# Substitutions in a minibinder against a Microvirga GreA/GreB domain protein

The target was a transcription elongation factor GreA/GreB C-terminal domain-containing protein from Microvirga, possibly one domain of it. Its site was mostly helical, mixing aromatic and aliphatic side chains with charged ones, and included an acidic loop.

Target sequence: MIKQESLPPVTISTSDYDRLAFLASFGLNSQQDRPAAAMLANELIRATIVTPRAIPSSVATMHSRLEFRDDVTWDVRRATLVYPDEDDGEGDSVSVLSPEGAALIGLREGQSITWRTPKGWRSLTLLRVLYQPHGRFVEPWRELS

The 74-residue minibinder faced this site with a sheet and a helix.

Starting design: GPDLKVFDETRPDSDDERTVIRTVELNGFTMTYRFTLRRENGRWKIRMEDPLDDGEPTPDESRQILRALLAQAQ

Co-folded model of the target and the binder:
Amino acid sequence: MIKQESLPPVTISTSDYDRLAFLASFGLNSQQDRPAAAMLANELIRATIVTPRAIPSSVATMHSRLEFRDDVTWDVRRATLVYPDEDDGEGDSVSVLSPEGAALIGLREGQSITWRTPKGWRSLTLLRVLYQPHGRFVEPWRELS
Amino acid sequence: GPDLKVFDETRPDSDDERTVIRTVELNGFTMTYRFTLRRENGRWKIRMEDPLDDGEPTPDESRQILRALLAQAQ
């Protein structure tokens, strides 16, 4: 048997993990969301979990601004990785409860992930993390002043 | 291994909005989660608000819950 290509590492901060796990757990009972939720759940199960201070700046986190490429169509897209209720469908965001969002969370710049869909294989590559809220800019909301 | 049980109670708030209360029993502890579902463009979306939980599972508990749910979904 040919050894399967290993999956890329996934690194998720403690600040994101609990809410992602709740989302995945709920989406698994939704027929509509189950494929993306299963994908997200599998990533969460295998993820390395670190504190926000320890997460590399090159890793996609929730609310990161990302540049990524569809490796089948060669299209490059920029989007903010968001929770489903923050995705207004305008194309400037990508929901973590979508195949693309589930593939991106915890991925590092230059890493690719490949998955199977009913219409064939999909693959995307994270090109750049343009902004990461956990890095140096850790306080998007400030004390009330 | 751990004794995991999951129960969902769905309350239709409107034609386009539902509340699901999930109760998870894990190793004698009970955890309750609330999810809001909203229909948008013919699709149900999970509407995330701040969690309304009695407590939060640890990462290891979350992994156990996810593994059990994945197994049940098959």

All structures and binding outcomes described here were computed by a predictive model, not measured. Each mutant was compared with the parent sequence, meaning the best design up to that point. Residues belong to the binder unless marked as the target's.

## F35P/I46W/Q74A

F35P/I46W/Q74A left predicted affinity about the same. In the sheet, P35 kept target F22 but lost target F26, while W46 exchanged target F26 for F22. Position 74 made no steady contact either way. The substitutions were not kept.

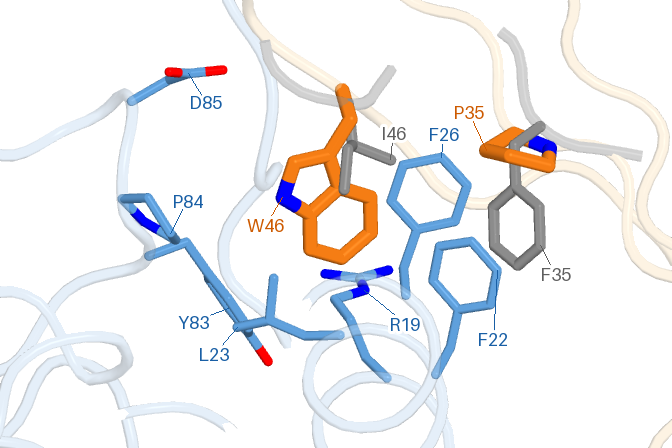
I46W and F35P near target F22, L23 and F26, with old side chains gray, new ones orange and target residues blue. The close-ups each come from a single predicted structure, whose polar contacts are dashed; the text counts only contacts that most of the models share.

## P59A/L70E

P59A/L70E gave a predicted loss. In the parent helix, P59 lay against target Y17 and I49, and L70 against target L28, A38 and A41. The mutant could not be placed reliably. A charge in that nonpolar patch may have been costly, although the substitutions were not separated.

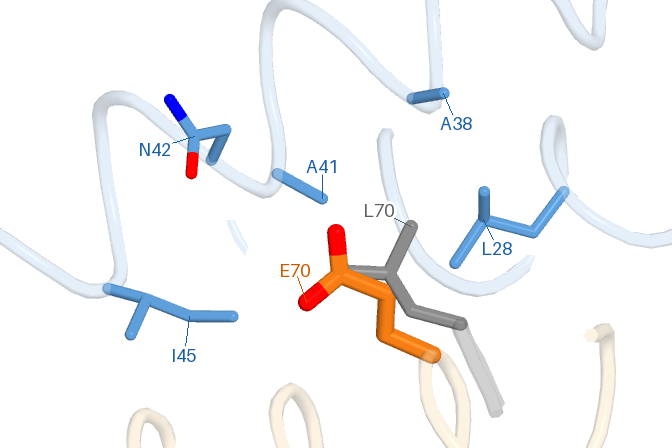
L70E beside target L28, A38 and A41.

## L66I/A73T

Predicted affinity was lower for L66I/A73T. Helix residue L66 had nestled among target A21, A24, S25, A41, L44 and I45. Isoleucine, which branches closer to the backbone, no longer reached target A24 or S25, and the new contact of T73 with target L28 apparently did not compensate.

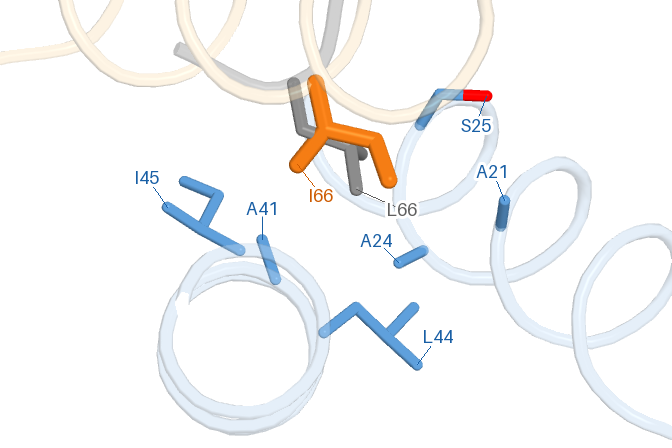
L66I among target A21, A24, S25 and L44.

## R22Q/P51M

R22Q/P51M produced a predicted gain and became the parent sequence. In the sheet, R22 had hydrogen-bonded to the backbone of target S25, whereas Q22 bonded to its side chain. M51 packed against target F22, which proline had only grazed, and E49 gained a salt bridge to target R19. Either substitution could have been responsible.

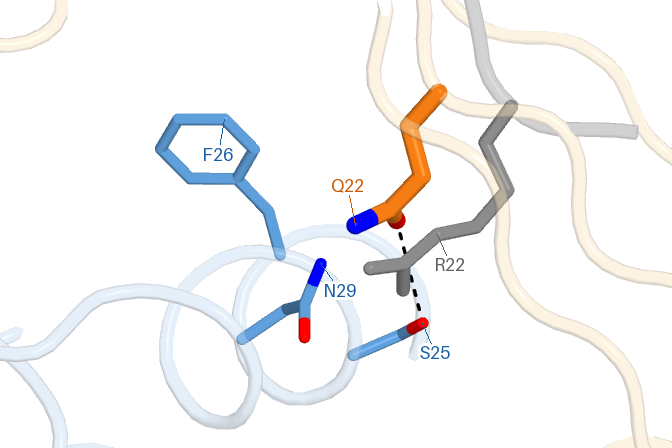
R22Q near target S25, F26 and N29.

## Y33D/W44G/R67I

The predicted effect of Y33D/W44G/R67I was negative. D33 gave up most of the packing against target F22, and G44 lost the backbone hydrogen bond to target Q32, perhaps because glycine loosened the strand. On the helix, I67 preserved the contact with target I45.

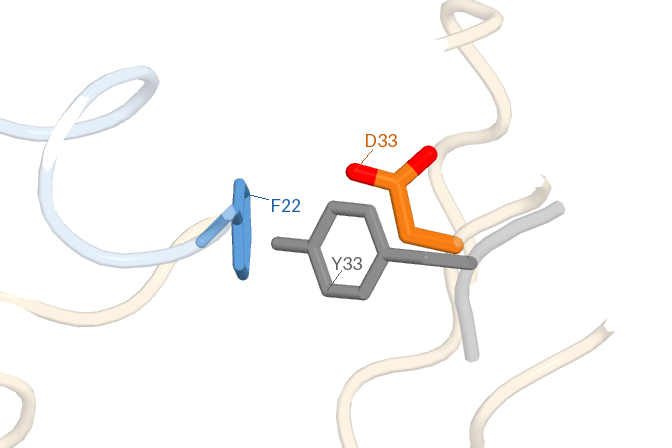
Y33D beside target F22.

## I46W/P57K/L66Y

I46W/P57K/L66Y lowered predicted affinity. W46 hydrogen-bonded to target D33, loop residue K57 traded packing on target F22 for a salt bridge to target D18, and Y66 bonded to the backbone of target A41. However, the binder shifted and E49 lost its salt bridge, suggesting that the larger side chains fitted the original arrangement poorly.

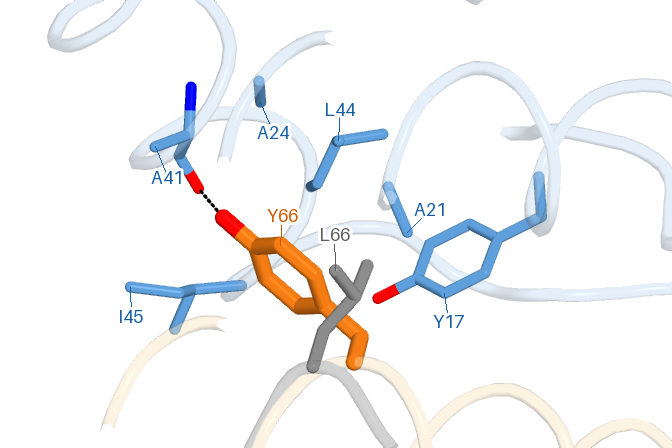
L66Y near target Y17, A21 and A41, with the old binder overlaid on the new pose.

## L66W/L70V

A large predicted loss followed L66W/L70V. Both leucines had rested on a largely nonpolar helical surface around target A41, and no dependable binding arrangement emerged without them. Tryptophan may have been too bulky there, valine too short, or both.

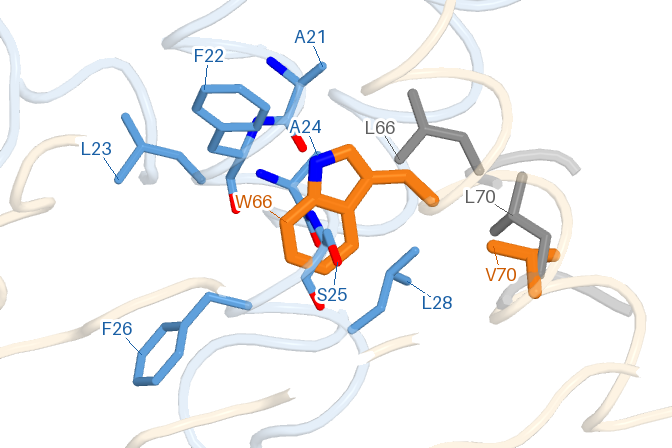
L66W and L70V with target A21, A24, S25 and L28.

## M31V/L70M

M31V/L70M was neutral in the prediction and was not carried forward. Strand position 31 had no steady target contact before or after. M70 covered target L28, A38 and A41 as leucine had, suggesting that another long, nonpolar side chain could serve here.

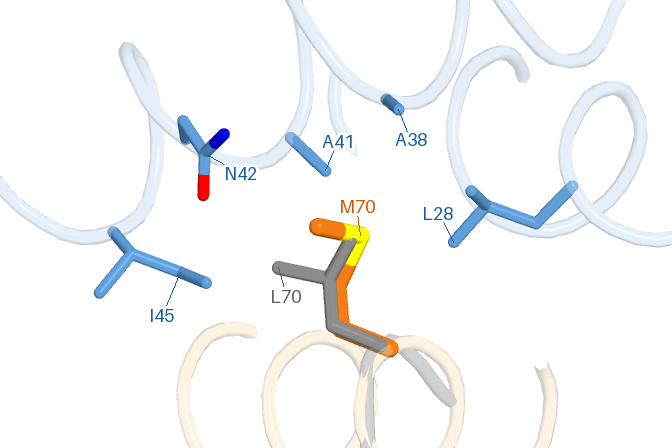
L70M facing target L28, A38 and A41.

## E49D/P59R/L70V

For E49D/P59R/L70V, predicted affinity fell. The shorter D49 lost the strand's salt bridge to target R19, and V70 reached target L28 but no longer A38 or A41. R59 added a salt bridge to target D18, which seemingly did not offset the shortened side chains.

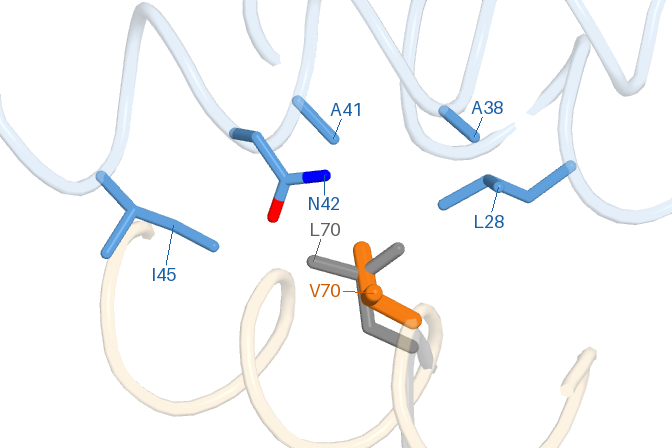
L70V near target L28, A38 and A41.

## V24Q/L37I

V24Q/L37I had a negative predicted effect. In the sheet, Q24 gained a hydrogen bond to target S25 while Q22 lost its own. Both I37 and V20 lost contact with target F26, so poorer coverage of that ring was a plausible cause.

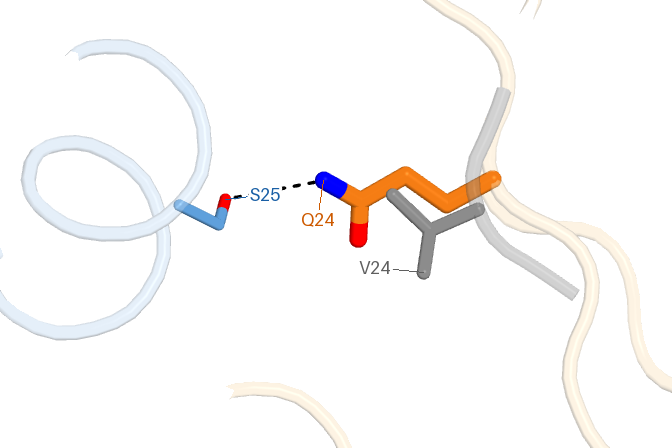
V24Q beside target S25.

## R43D/R63Y/L66Y

Predicted affinity was much lower with R43D/R63Y/L66Y. Strand residue R43 had formed a salt bridge with target D33, which aspartate would be expected to repel. Helix residue R63 had hydrogen-bonded to the backbone of target I45 and A47, and tyrosines at 63 and 66 may have crowded this surface. The modelled complex was too uncertain to show new contacts.

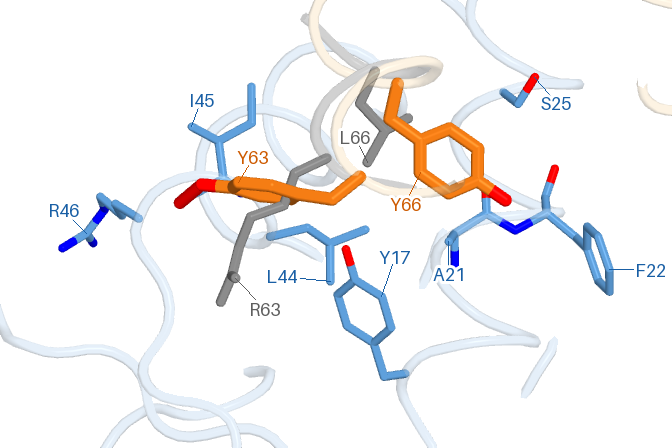
L66Y and R63Y near target Y17, A21, L44 and I45.

## P57L/L66A/L69F

P57L/L66A/L69F caused a large predicted loss. The binder moved: L57 left target F22, A66 touched only target Y17, and F69 settled on target D18, A21 and F22. Removing the leucine at 66 may have deprived the helix of an anchor.

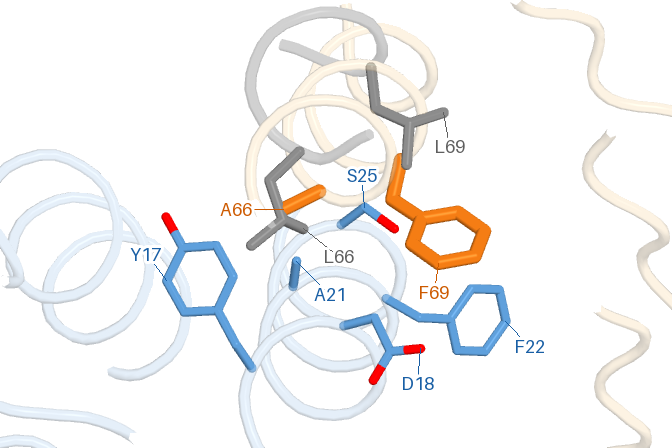
L66A and L69F near target Y17, D18, A21 and F22, with the old binder overlaid on the new pose.

## Y33G/D53F

Predicted affinity was higher for Y33G/D53F, which became the parent sequence. G33 scarcely reached target F22, but F53 packed against it from another strand, where aspartate had made no steady contact. Target F22 thus kept an aromatic partner, possibly a better placed one.

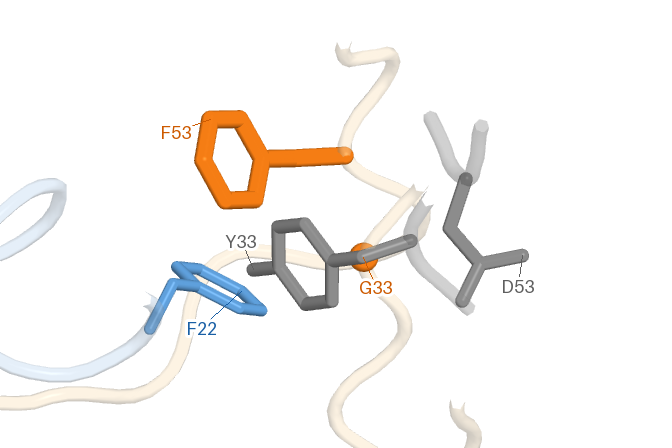
Y33G and D53F around target F22.

## Q22S/I46W/A73D

Q22S/I46W/A73D brought a predicted loss. S22 lacked glutamine's hydrogen bonds to target S25 and F26. W46 reached target D33 and L97 but gave up the backbone pairing with target D85, while D73 made no steady contact. V20 and L37 also left target F26, so the new contacts may have cost more than they supplied.

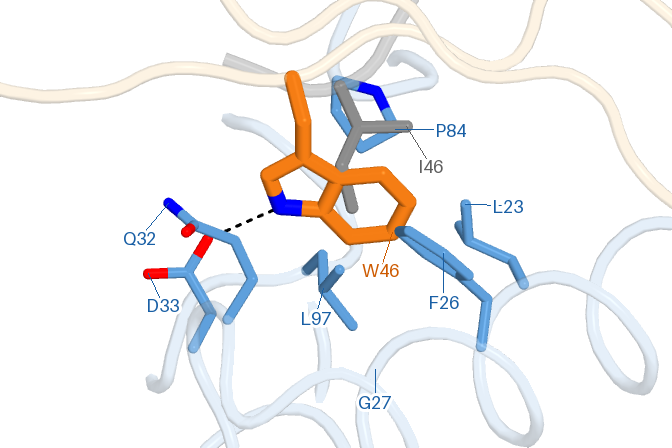
I46W among target L23, F26, D33 and L97.

## V6I/R63F

The predicted effect of V6I/R63F was strongly negative. Strand residue V6 had only brushed target N29, whereas R63 had donated hydrogen bonds to the target backbone, which a phenylalanine side chain cannot do. That made R63F the likelier cause, though the mutant had no reliable placement to inspect.

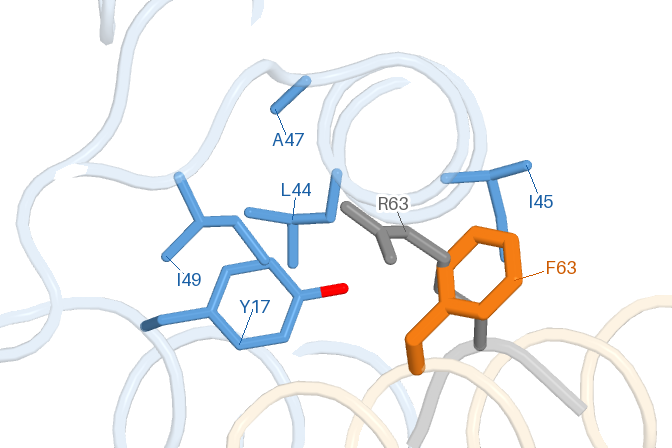
R63F near target I45, A47 and I49.

## V24A/L37D

V24A/L37D reduced predicted affinity. A24 lost a marginal contact with target S25, and D37 hardly touched target F26, against which leucine had packed. A carboxylate was probably a poor neighbour for that nonpolar ring.

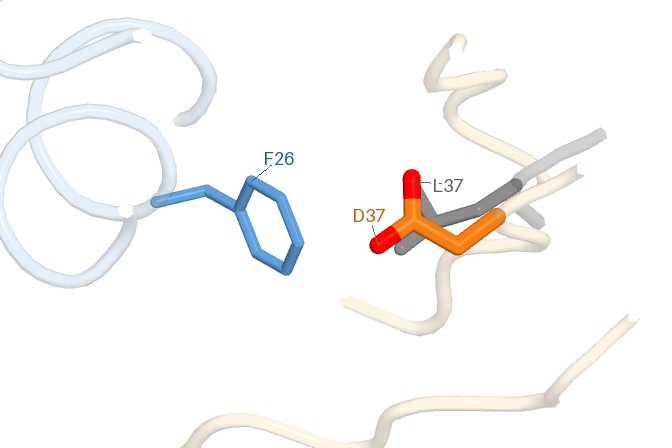
L37D beside target F26.

## Q22Y/L37F/L69Y

Q22Y/L37F/L69Y led to a large predicted loss. Y22 packed on target F22 and F26, F37 retained target F26, and Y69 retained target S25 and L28. Elsewhere, W44 lost its backbone hydrogen bond to target Q32, but the contacts did not readily explain so large a change.

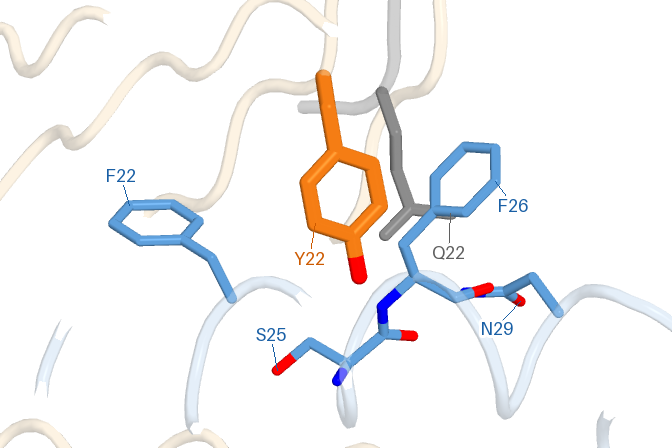
Q22Y near target F22, S25 and F26.

## M48L/S62I/R63K

M48L/S62I/R63K yielded a large predicted gain and became the parent sequence. M48 and S62 had made only glancing contacts. Now L48 packed on target R19 and F22 from the sheet, and I62 on target Y17 from the helix. K63 preserved the hydrogen bonds to the backbone of target I45 and A47. Added nonpolar packing probably helped, although no substitution was tested alone.

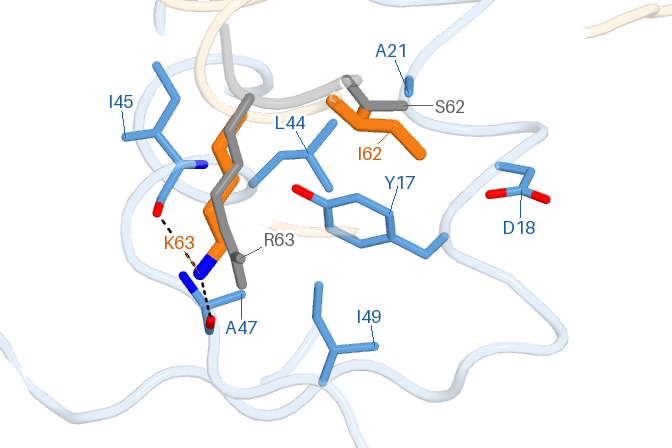
R63K and S62I near target Y17, I45 and A47.

## F53K/P59M

F53K/P59M made little difference to predicted affinity and was not kept. K53 still lay against target D18 and F22, presumably through its aliphatic stem, and added a salt bridge to the former. M59 retained target I49 and also reached target Y17. These extra contacts brought no evident benefit.

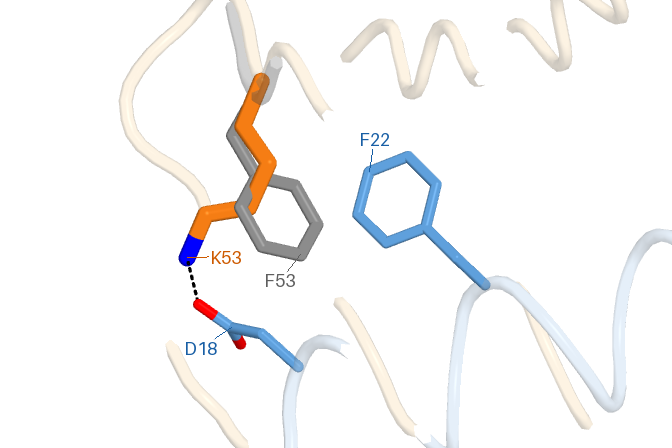
F53K beside target D18 and F22.

## The final design

The best design came from the M48L/S62I/R63K mutant and carried R22Q/Y33G/M48L/P51M/D53F/S62I/R63K in all. Its predicted affinity was much higher than the starting design's, and its interface was modelled with confidence.

Final sequence: GPDLKVFDETRPDSDDERTVIQTVELNGFTMTGRFTLRRENGRWKIRLEDMLFDGEPTPDEIKQILRALLAQAQ

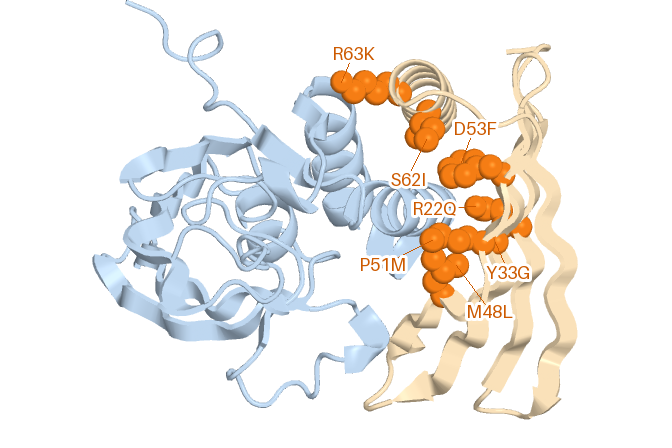
The final complex, with the target pale blue, the binder pale orange and side chains that differ from the start as orange spheres.

## What this target wants from a binder

On the sheet, the predictions favored nonpolar cover for the target's phenylalanines: M31, F35, L48, M51 and F53 around target F22, and V20, F35, L37 and I46 around target F26. Lysine was also tolerated at 53. Polar support came from Q22 bonding to target S25, and from the backbones of W44 and I46 bonding to target Q32 and D85.

On the helix, they favored isoleucine at 62 against target Y17, lysine or arginine at 63 to donate hydrogen bonds to the target backbone, leucine at 66, and leucine or methionine at 70.

Because substitutions came in groups, the features to avoid remain inferences. Predicted losses accompanied every replacement tried for L37 or L66, aromatic rings at 63, and glutamate or valine at 70, while tryptophan at 46 never featured in a predicted gain. Overall, the predictions favored adding nonpolar contact around target F22 and Y17 while preserving the helix's leucine packing and its hydrogen bonds to the target.